# A helical minibinder against Helicobacter holo-[acyl-carrier-protein] synthase

Target sequence: MIGIDIVSIARIEKCVKRFKMKFLERFLSPSEIVLCKDKSSSIAGFFALKEACSKALQVGIGKELSFLDIKISKSPKNAPLITLSKEKMDYFNIQSLSASISHDAGFAIAVVVVSSSNE

Starting binder sequence: SEEEFLRRLKELARRAQALKKAGDEEGLEELEDEVQELMKEIARYVKGAPARRKARFFLKAYILILRSPPERDLEEILRELEKAFNEFIAEQ

Here is the predicted structure of the unmutated complex.
């Protein structure tokens, strides 16, 4: 399964300017906000990543999967890592998750690849 | 096939430029969905490519197809798209 989402960095920047912490708190945990280091490009990347994850799992953000159920961290080489709780991993039959974020020309893209036992 | 995927990417680029020149915003939204569906098909075809390489190519293709200005030369867009696609496919 694969999910793709592309987000305008300028749009994210406008939201951050208008709603500040309220905007970030809708989809990022405190630790994830710190990881973004106040950069709109990073915030856009994390937003795209959580949207791409929900698309890869074929659900919308809602009752089955909230933004905060999707947990983002960084590897030692600064690559994005995603995971869910063990309960959600089992619910969606997830064996592995891989993710990448890229930025170019004012946009962020995220790609999430899900390996599932549900083949 | 790889040739078929490239032909489909180029067709989407031609349609995008025509829709931009016509100011057809609804057509462009629909085309964006078609681009993303084709990206998913390509991603399944090159299953072994890591997510990082897929993300780089798909962002390049997205920008070339959907975010090139309407006045940008179509042949330049098609050439850049073909180069990016061939580079992506050539990596194991």
């Amino acid at each position: 399964m694969i999910g793709i989402d592309i987000v305008s960095i300028a749009r994210i920047e406008k939201c951050v300017k208008r709603f500040k912490m309220k905007f970030l708190e809708r989809f990022l945990s405190p630790s994830e906000i710190v990881l973004c280091k106040d950069k709109s490009s990073s915030i856009a990347g994390f937003f795209a990543l959580k949207e791409a994850c929900s698309k890869a799992l074929q659900v919308g953000i809602g009752k089955e999967l909230s933004f905060l159920d999707i947990k983002i961290s960084k590897s030692p080489k600064n690559a994005p890592l995603i995971t869910l709780s063990k309960e959600k991993m089992d619910y969606f039959n997830i064996q592995s998750l891989s993710a990448s974020i890229s930025h170019d020309a004012g946009f962020a893209i995220a790609v999430v690849v899900v390996s599932s036992s549900n083949e | 096939s790889e040739e078929e995927f490239l032909r489909r990417l180029k067709e989407l680029a031609r349609r995008a430029q025509a829709l931009k020149k016509a100011g057809d915003e609804e057509g462009l939204e629909e085309l964006e969905d078609e681009v993303q569906e084709l990206m998913k098909e390509i991603a399944r075809y090159v299953k072994g490519a890591p997510a990082r390489r897929k993300a780089r190519f798909f962002l390049k293709a997205y920008i070339l197809i959907l975010r090139s200005p309407p006045e940008r030369d179509l042949e330049e867009i098609l050439r850049e798209l073909e180069k990016a696609f061939n580079e992506f496919i050539a990596e194991q």

The site on the target, holo-[acyl-carrier-protein] synthase from Helicobacter, lies mostly on β-strands. It comprises the aliphatic I2, I4 and I6, the small or polar S98, A99, S100, S102, H103 and D104, the loop residue A105, and the hydrophobic F107, I109 and V111 to V113. The starting binder meets it with K40 and A43 of helix 2 and A55, F58, L59, Y62, I63 and R67 of helix 3. All structures and outcomes here come from computation, and none has been measured experimentally.

Round 1. A51I is predicted to be strongly beneficial relative to the starting design. The alanine, in helix 3, only grazes target S98, A99, S100, V111 and V113, whereas isoleucine rests firmly against them. The branched side chain probably fills space over these short residues, outweighing the lost contact between binder A55 and target V111. This variant becomes the current lead.

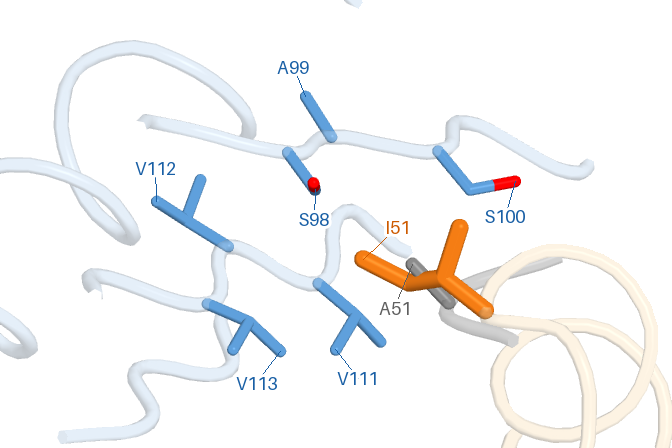
A51I beside target S98 to S100 and V111 to V113, with the old side chain gray, the new one orange and the target blue. These views use one predicted model apiece and draw its polar contacts as dashes; the discussion ignores those that don't recur across predictions.

Round 2. Against the current lead, K40R/I51Q/R52P/F58L is predicted to be strongly deleterious. No reliable complex emerges. Glutamine makes position 51 polar, proline may strain helix 3, and the residues that met target I4, K40 and F58, both change. Their separate effects are unknown.

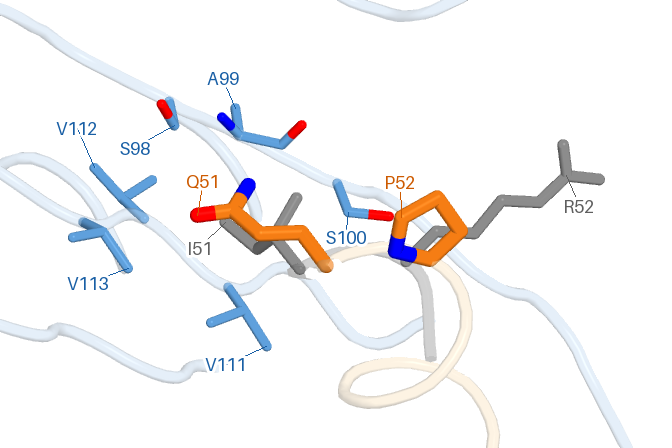
I51Q and R52P overlaid on the earlier pose, near target S98 to S100 and V111 to V113.

Round 3. I51M is predicted to be deleterious by a wide margin. Methionine keeps most of the isoleucine's partners but trades target S100 for V112. Hydrophobicity alone seems insufficient: the compact, β-branched isoleucine may fit better than a long, flexible chain. I51 stays.

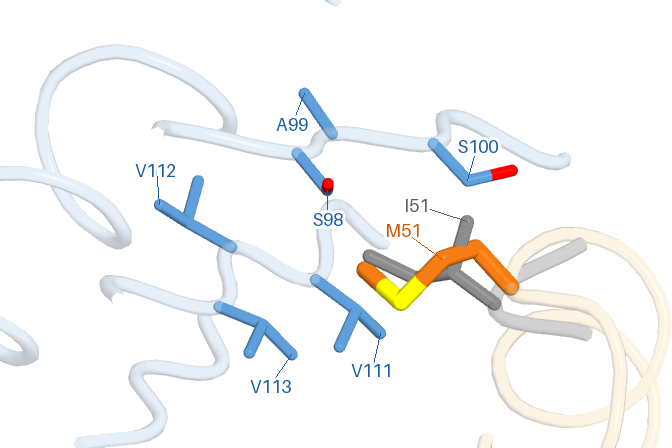
I51M with target S98 to S100 and V111 to V113.

Round 4. The combination A43I/L59K/Y62F/R67A is predicted to be strongly deleterious. The binder settles in a different position, where K59 lacks the leucine's contact with target H103, A67 only brushes target F107, and I51 leaves target S98 to S100. F62 still meets target I6 and F107. A new salt bridge from binder E32 to target R11 and a hydrogen bond from binder Q36 to the backbone of target I6 evidently do not compensate.

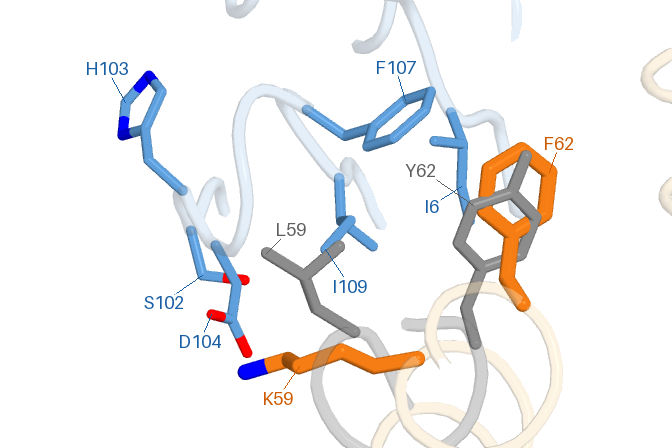
L59K and Y62F with target I6, S102 to D104, F107 and I109.

Round 5. L59A, also in helix 3, is predicted to be severely deleterious. Leucine spans target H103, D104 and I109, while alanine reaches only I109. Binder M39 and F58 gain contacts with target I4 and V111, respectively, but the surface left uncovered probably matters more.

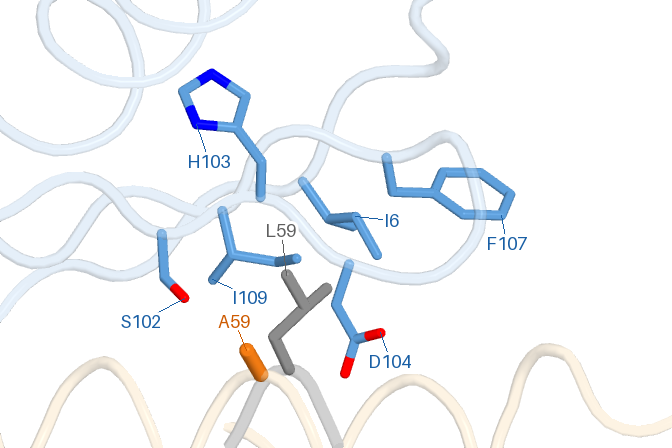
L59A with target I6, S102 to D104, F107 and I109.

Round 6. In helix 2, Q36I is predicted to be beneficial. Glutamine lies loosely near target I4 and K55, and isoleucine sits snugly against I4. An aliphatic partner plausibly suits that residue better than a polar amide does. The substitution joins A51I in the current lead.

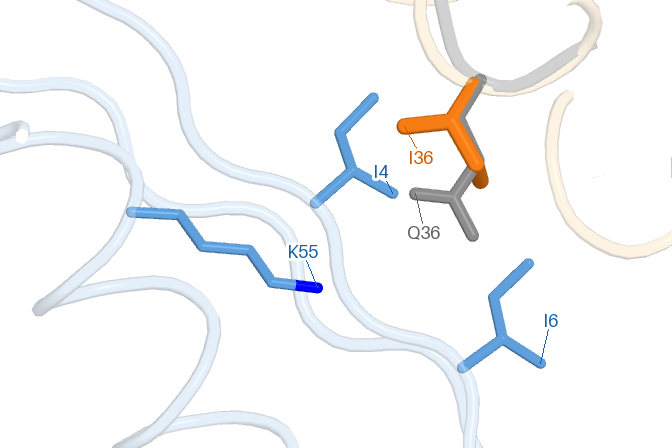
Q36I with target I4, I6 and K55.

Round 7. R44E is predicted to be neutral. The arginine, in helix 2, skims target I2, and glutamate makes no persistent contact. Charge appears to matter little at so peripheral a position, and the lead is unchanged.

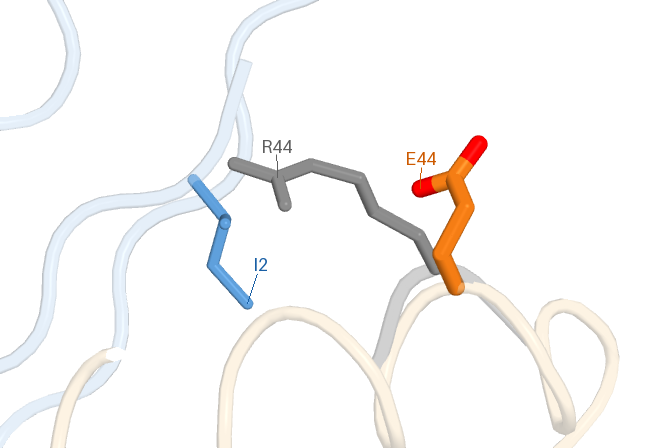
R44E near target I2.

Round 8. R52K in helix 3 is predicted to be neutral, so arginine stays. Both side chains are positively charged and make only glancing contact with target S100.

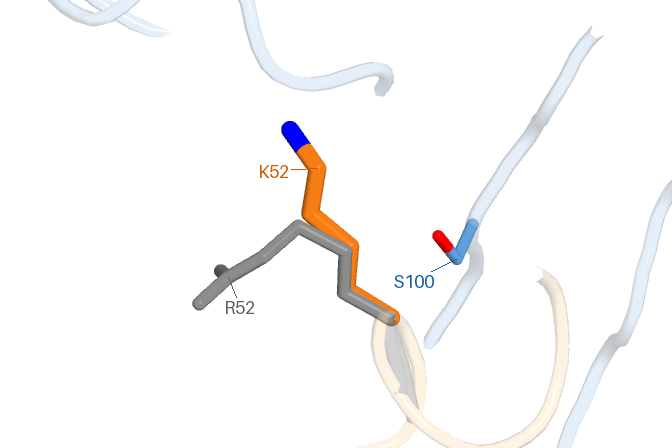
R52K near target S100.

Round 9. Taken together, M39F/R44E/A49I/R56K is predicted to be beneficial. The contacts do not show why. Before and after, binder positions 39, 44 and 56 lightly touch target I4, I2 and S102, respectively, and loop position 49 makes no lasting contact. No single substitution can be credited, and all four enter the current lead.

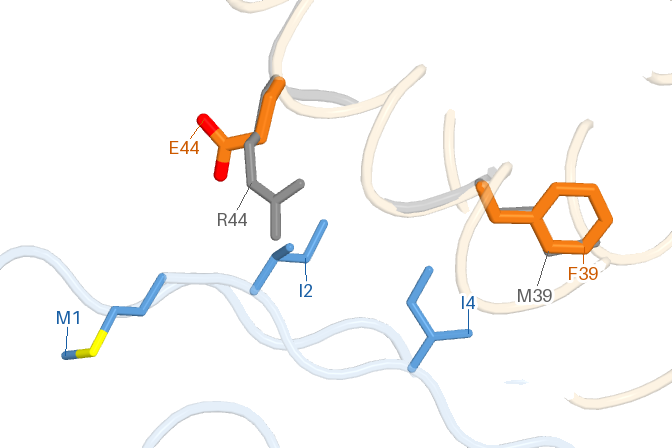
R44E and M39F with target M1, I2 and I4.

Round 10. Y62R is predicted to be strongly deleterious. The tyrosine, in helix 3, lies against target I6 and F107. Arginine retains only I6, and binder L59 also loses F107. A flexible, charged chain is probably a poor replacement for an aromatic ring between these hydrophobic residues.

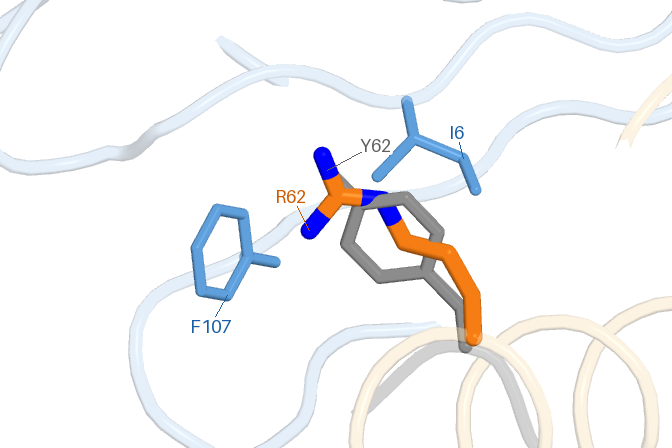
Y62R with target I6 and F107.

Round 11. The reversion E44R is predicted to be neutral. Either residue just grazes target I2. Together with round 7, this suggests that the gain in round 9 owes little to position 44. The lead keeps E44.

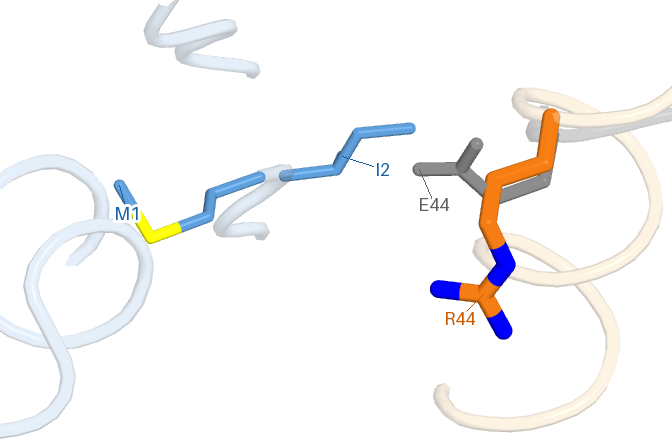
E44R near target M1 and I2.

Round 12. K40N/A55K/Y62H/I63V is predicted to be highly deleterious, and the binder cannot be placed with confidence. Shorter side chains replace those meeting target I2, I6 and F107, and D104 and A105. Lysine also adds bulk and charge where alanine sat near target I109 and V111. Any of these could contribute.

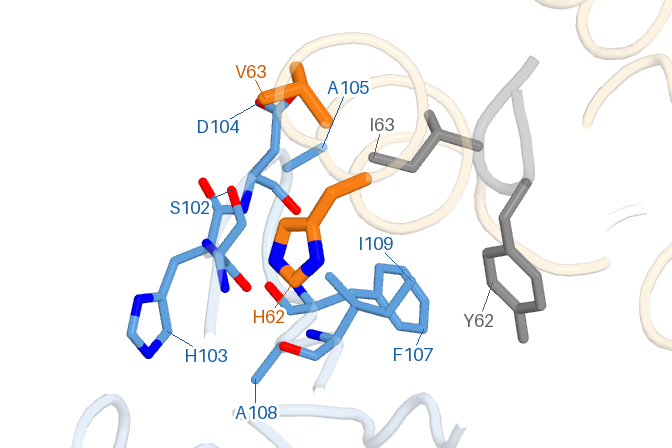
Y62H and I63V overlaid on the earlier pose, near target S102 to A105 and F107 to I109.

Round 13. I63H in helix 3 is predicted to be strongly deleterious. Isoleucine rests on target D104 and A105. Histidine instead donates or accepts a hydrogen bond at the D104 backbone and lies against A105 and F107, while binder L59 loses F107. The new bond may not repay the cost of burying a polar ring.

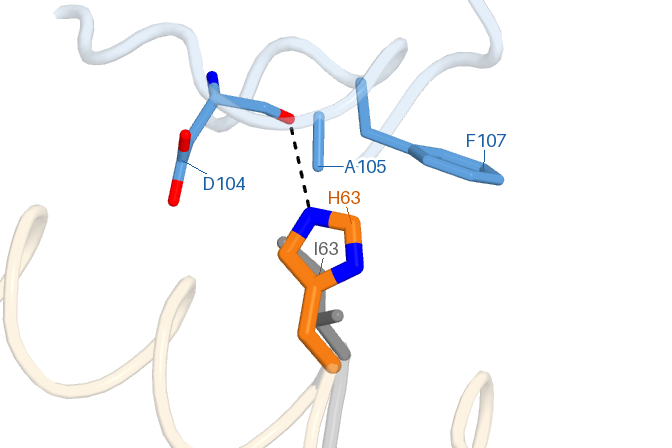
I63H with target D104, A105 and F107.

Round 14. For I36V/I51A/R52F/Y62H, the effect is predicted to be strongly deleterious, with no dependable binding geometry. The variant undoes the gain of round 1, shortens the side chain facing target I4 and puts a more polar ring beside target I6 and F107. The part played by each substitution is unresolved.

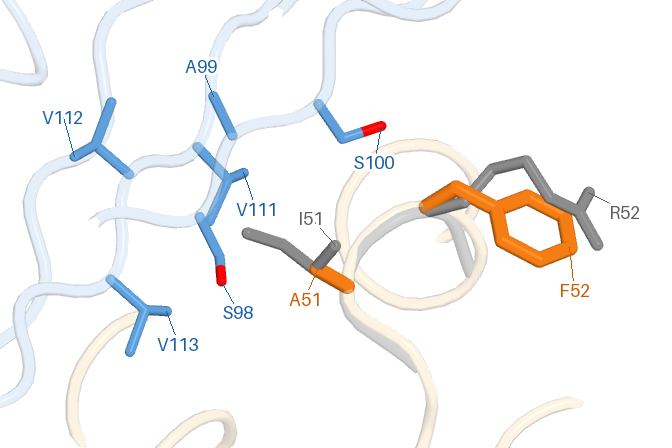
I51A and R52F overlaid on the earlier pose, near target S98 to S100 and V111 to V113.

Round 15. I51Q/K56Q/L59W/Y62M is predicted to be severely deleterious, and its placement on the target is uncertain. Binder I51, L59 and Y62 all make close contacts in the lead. Here they become polar, much bulkier and nonaromatic, respectively, so several parts of the interface may be disturbed at once.

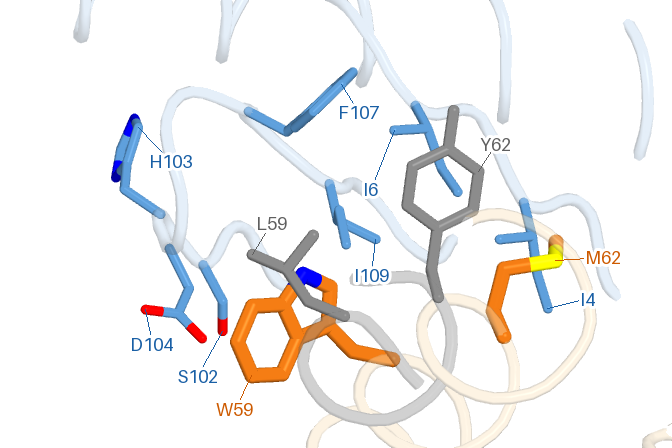
L59W and Y62M with target I4, I6, S102 to D104, F107 and I109.

Round 16. R67K in helix 3 is predicted to be neutral. Lysine lies against target F107 as arginine does, suggesting that either long, cationic side chain suits the aromatic ring. R67 is retained.

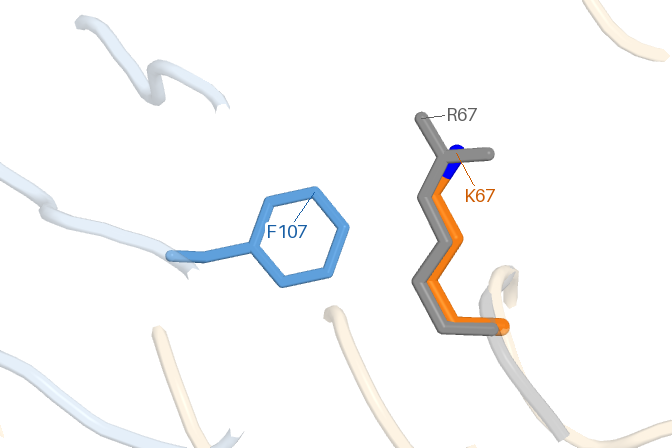
R67K with target F107.

Round 17. The set I36E/A55E/L59V/R67T is predicted to be strongly deleterious and gives no trustworthy complex. It puts carboxylates where the lead faces target I4, I109 and V111, and shortens both L59 and R67 beside target F107. Buried charge and lost coverage are both plausible causes.

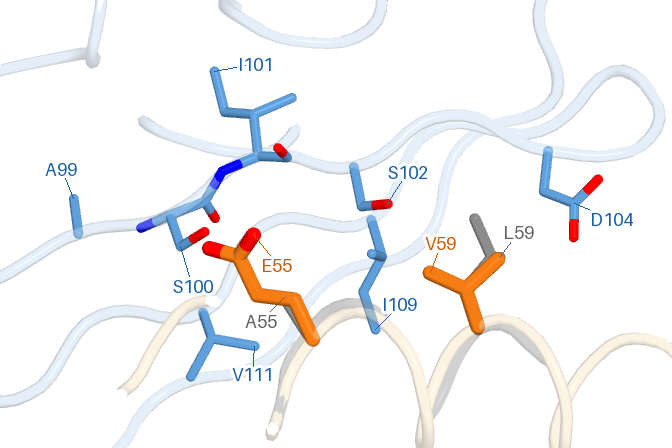
L59V and A55E overlaid on the earlier pose, near target A99 to S102, D104, I109 and V111.

Round 18. K56L in helix 3 is predicted to be deleterious to a large degree. Lysine only brushes target S102, and leucine only S100, yet the whole binder moves. Binder I51 leaves target A99, S100 and V111 and picks up L97, while binder F39 and A55 gain target I4 and S98. Displacement of I51 may account for the loss, although the contacts do not reveal why leucine causes it.

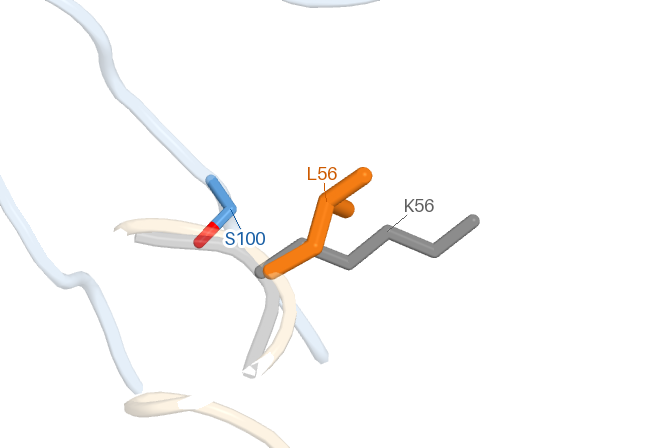
K56L near target S100, with the old binder overlaid on the new pose.

Round 19. I63L is predicted to be neutral, and the lead keeps isoleucine. Leucine preserves the contacts with target D104 and A105 and adds F107, which binder L59 gives up. L59 loses the same contact in round 13, so the penalty there more likely reflects histidine's polarity or shape.

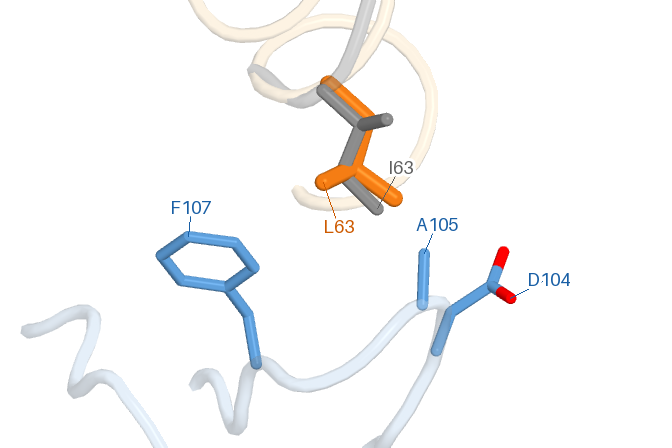
I63L with target D104, A105 and F107.

The best design overall is the lead from round 9, carrying Q36I/M39F/R44E/A49I/A51I/R56K. It is predicted to be far better than the starting design, and its interface is modelled with confidence.

Final binder sequence: SEEEFLRRLKELARRAQALKKAGDEEGLEELEDEVIELFKEIAEYVKGIPIRRKAKFFLKAYILILRSPPERDLEEILRELEKAFNEFIAEQ

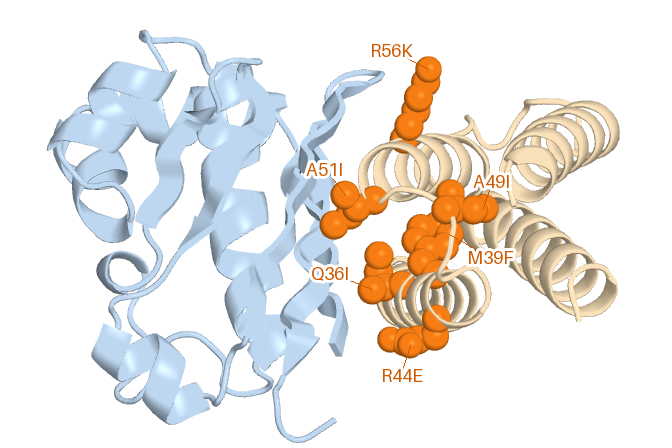
The final complex, with the target pale blue, the binder pale orange and the side chains that differ from the start as orange spheres.

The predictions favor a binder that covers this target's strands with well-fitted hydrophobic side chains. Binder position 51 prefers isoleucine to alanine or methionine over target S98 to S100, V111 and V113. Position 36 prefers isoleucine to glutamine against target I4, which binder F58 also contacts, while binder K40 covers target I2. Across the rest of the site, the favored arrangement has leucine at 59 over target H103, D104, F107 and I109, tyrosine at 62 against I6 and F107, isoleucine or leucine at 63 on D104 and A105, and arginine or lysine at 67 beside F107. Binder position 44 tolerates either charge, and 52 accepts arginine or lysine.

The predictions disfavor shrinking 59 to alanine, placing arginine at 62 or histidine at 63, and putting leucine at 56, despite that position's light contact. New hydrogen bonds or salt bridges do not appear to make up for disturbed hydrophobic packing, and every variant that changes several closely fitted positions at once fares much worse.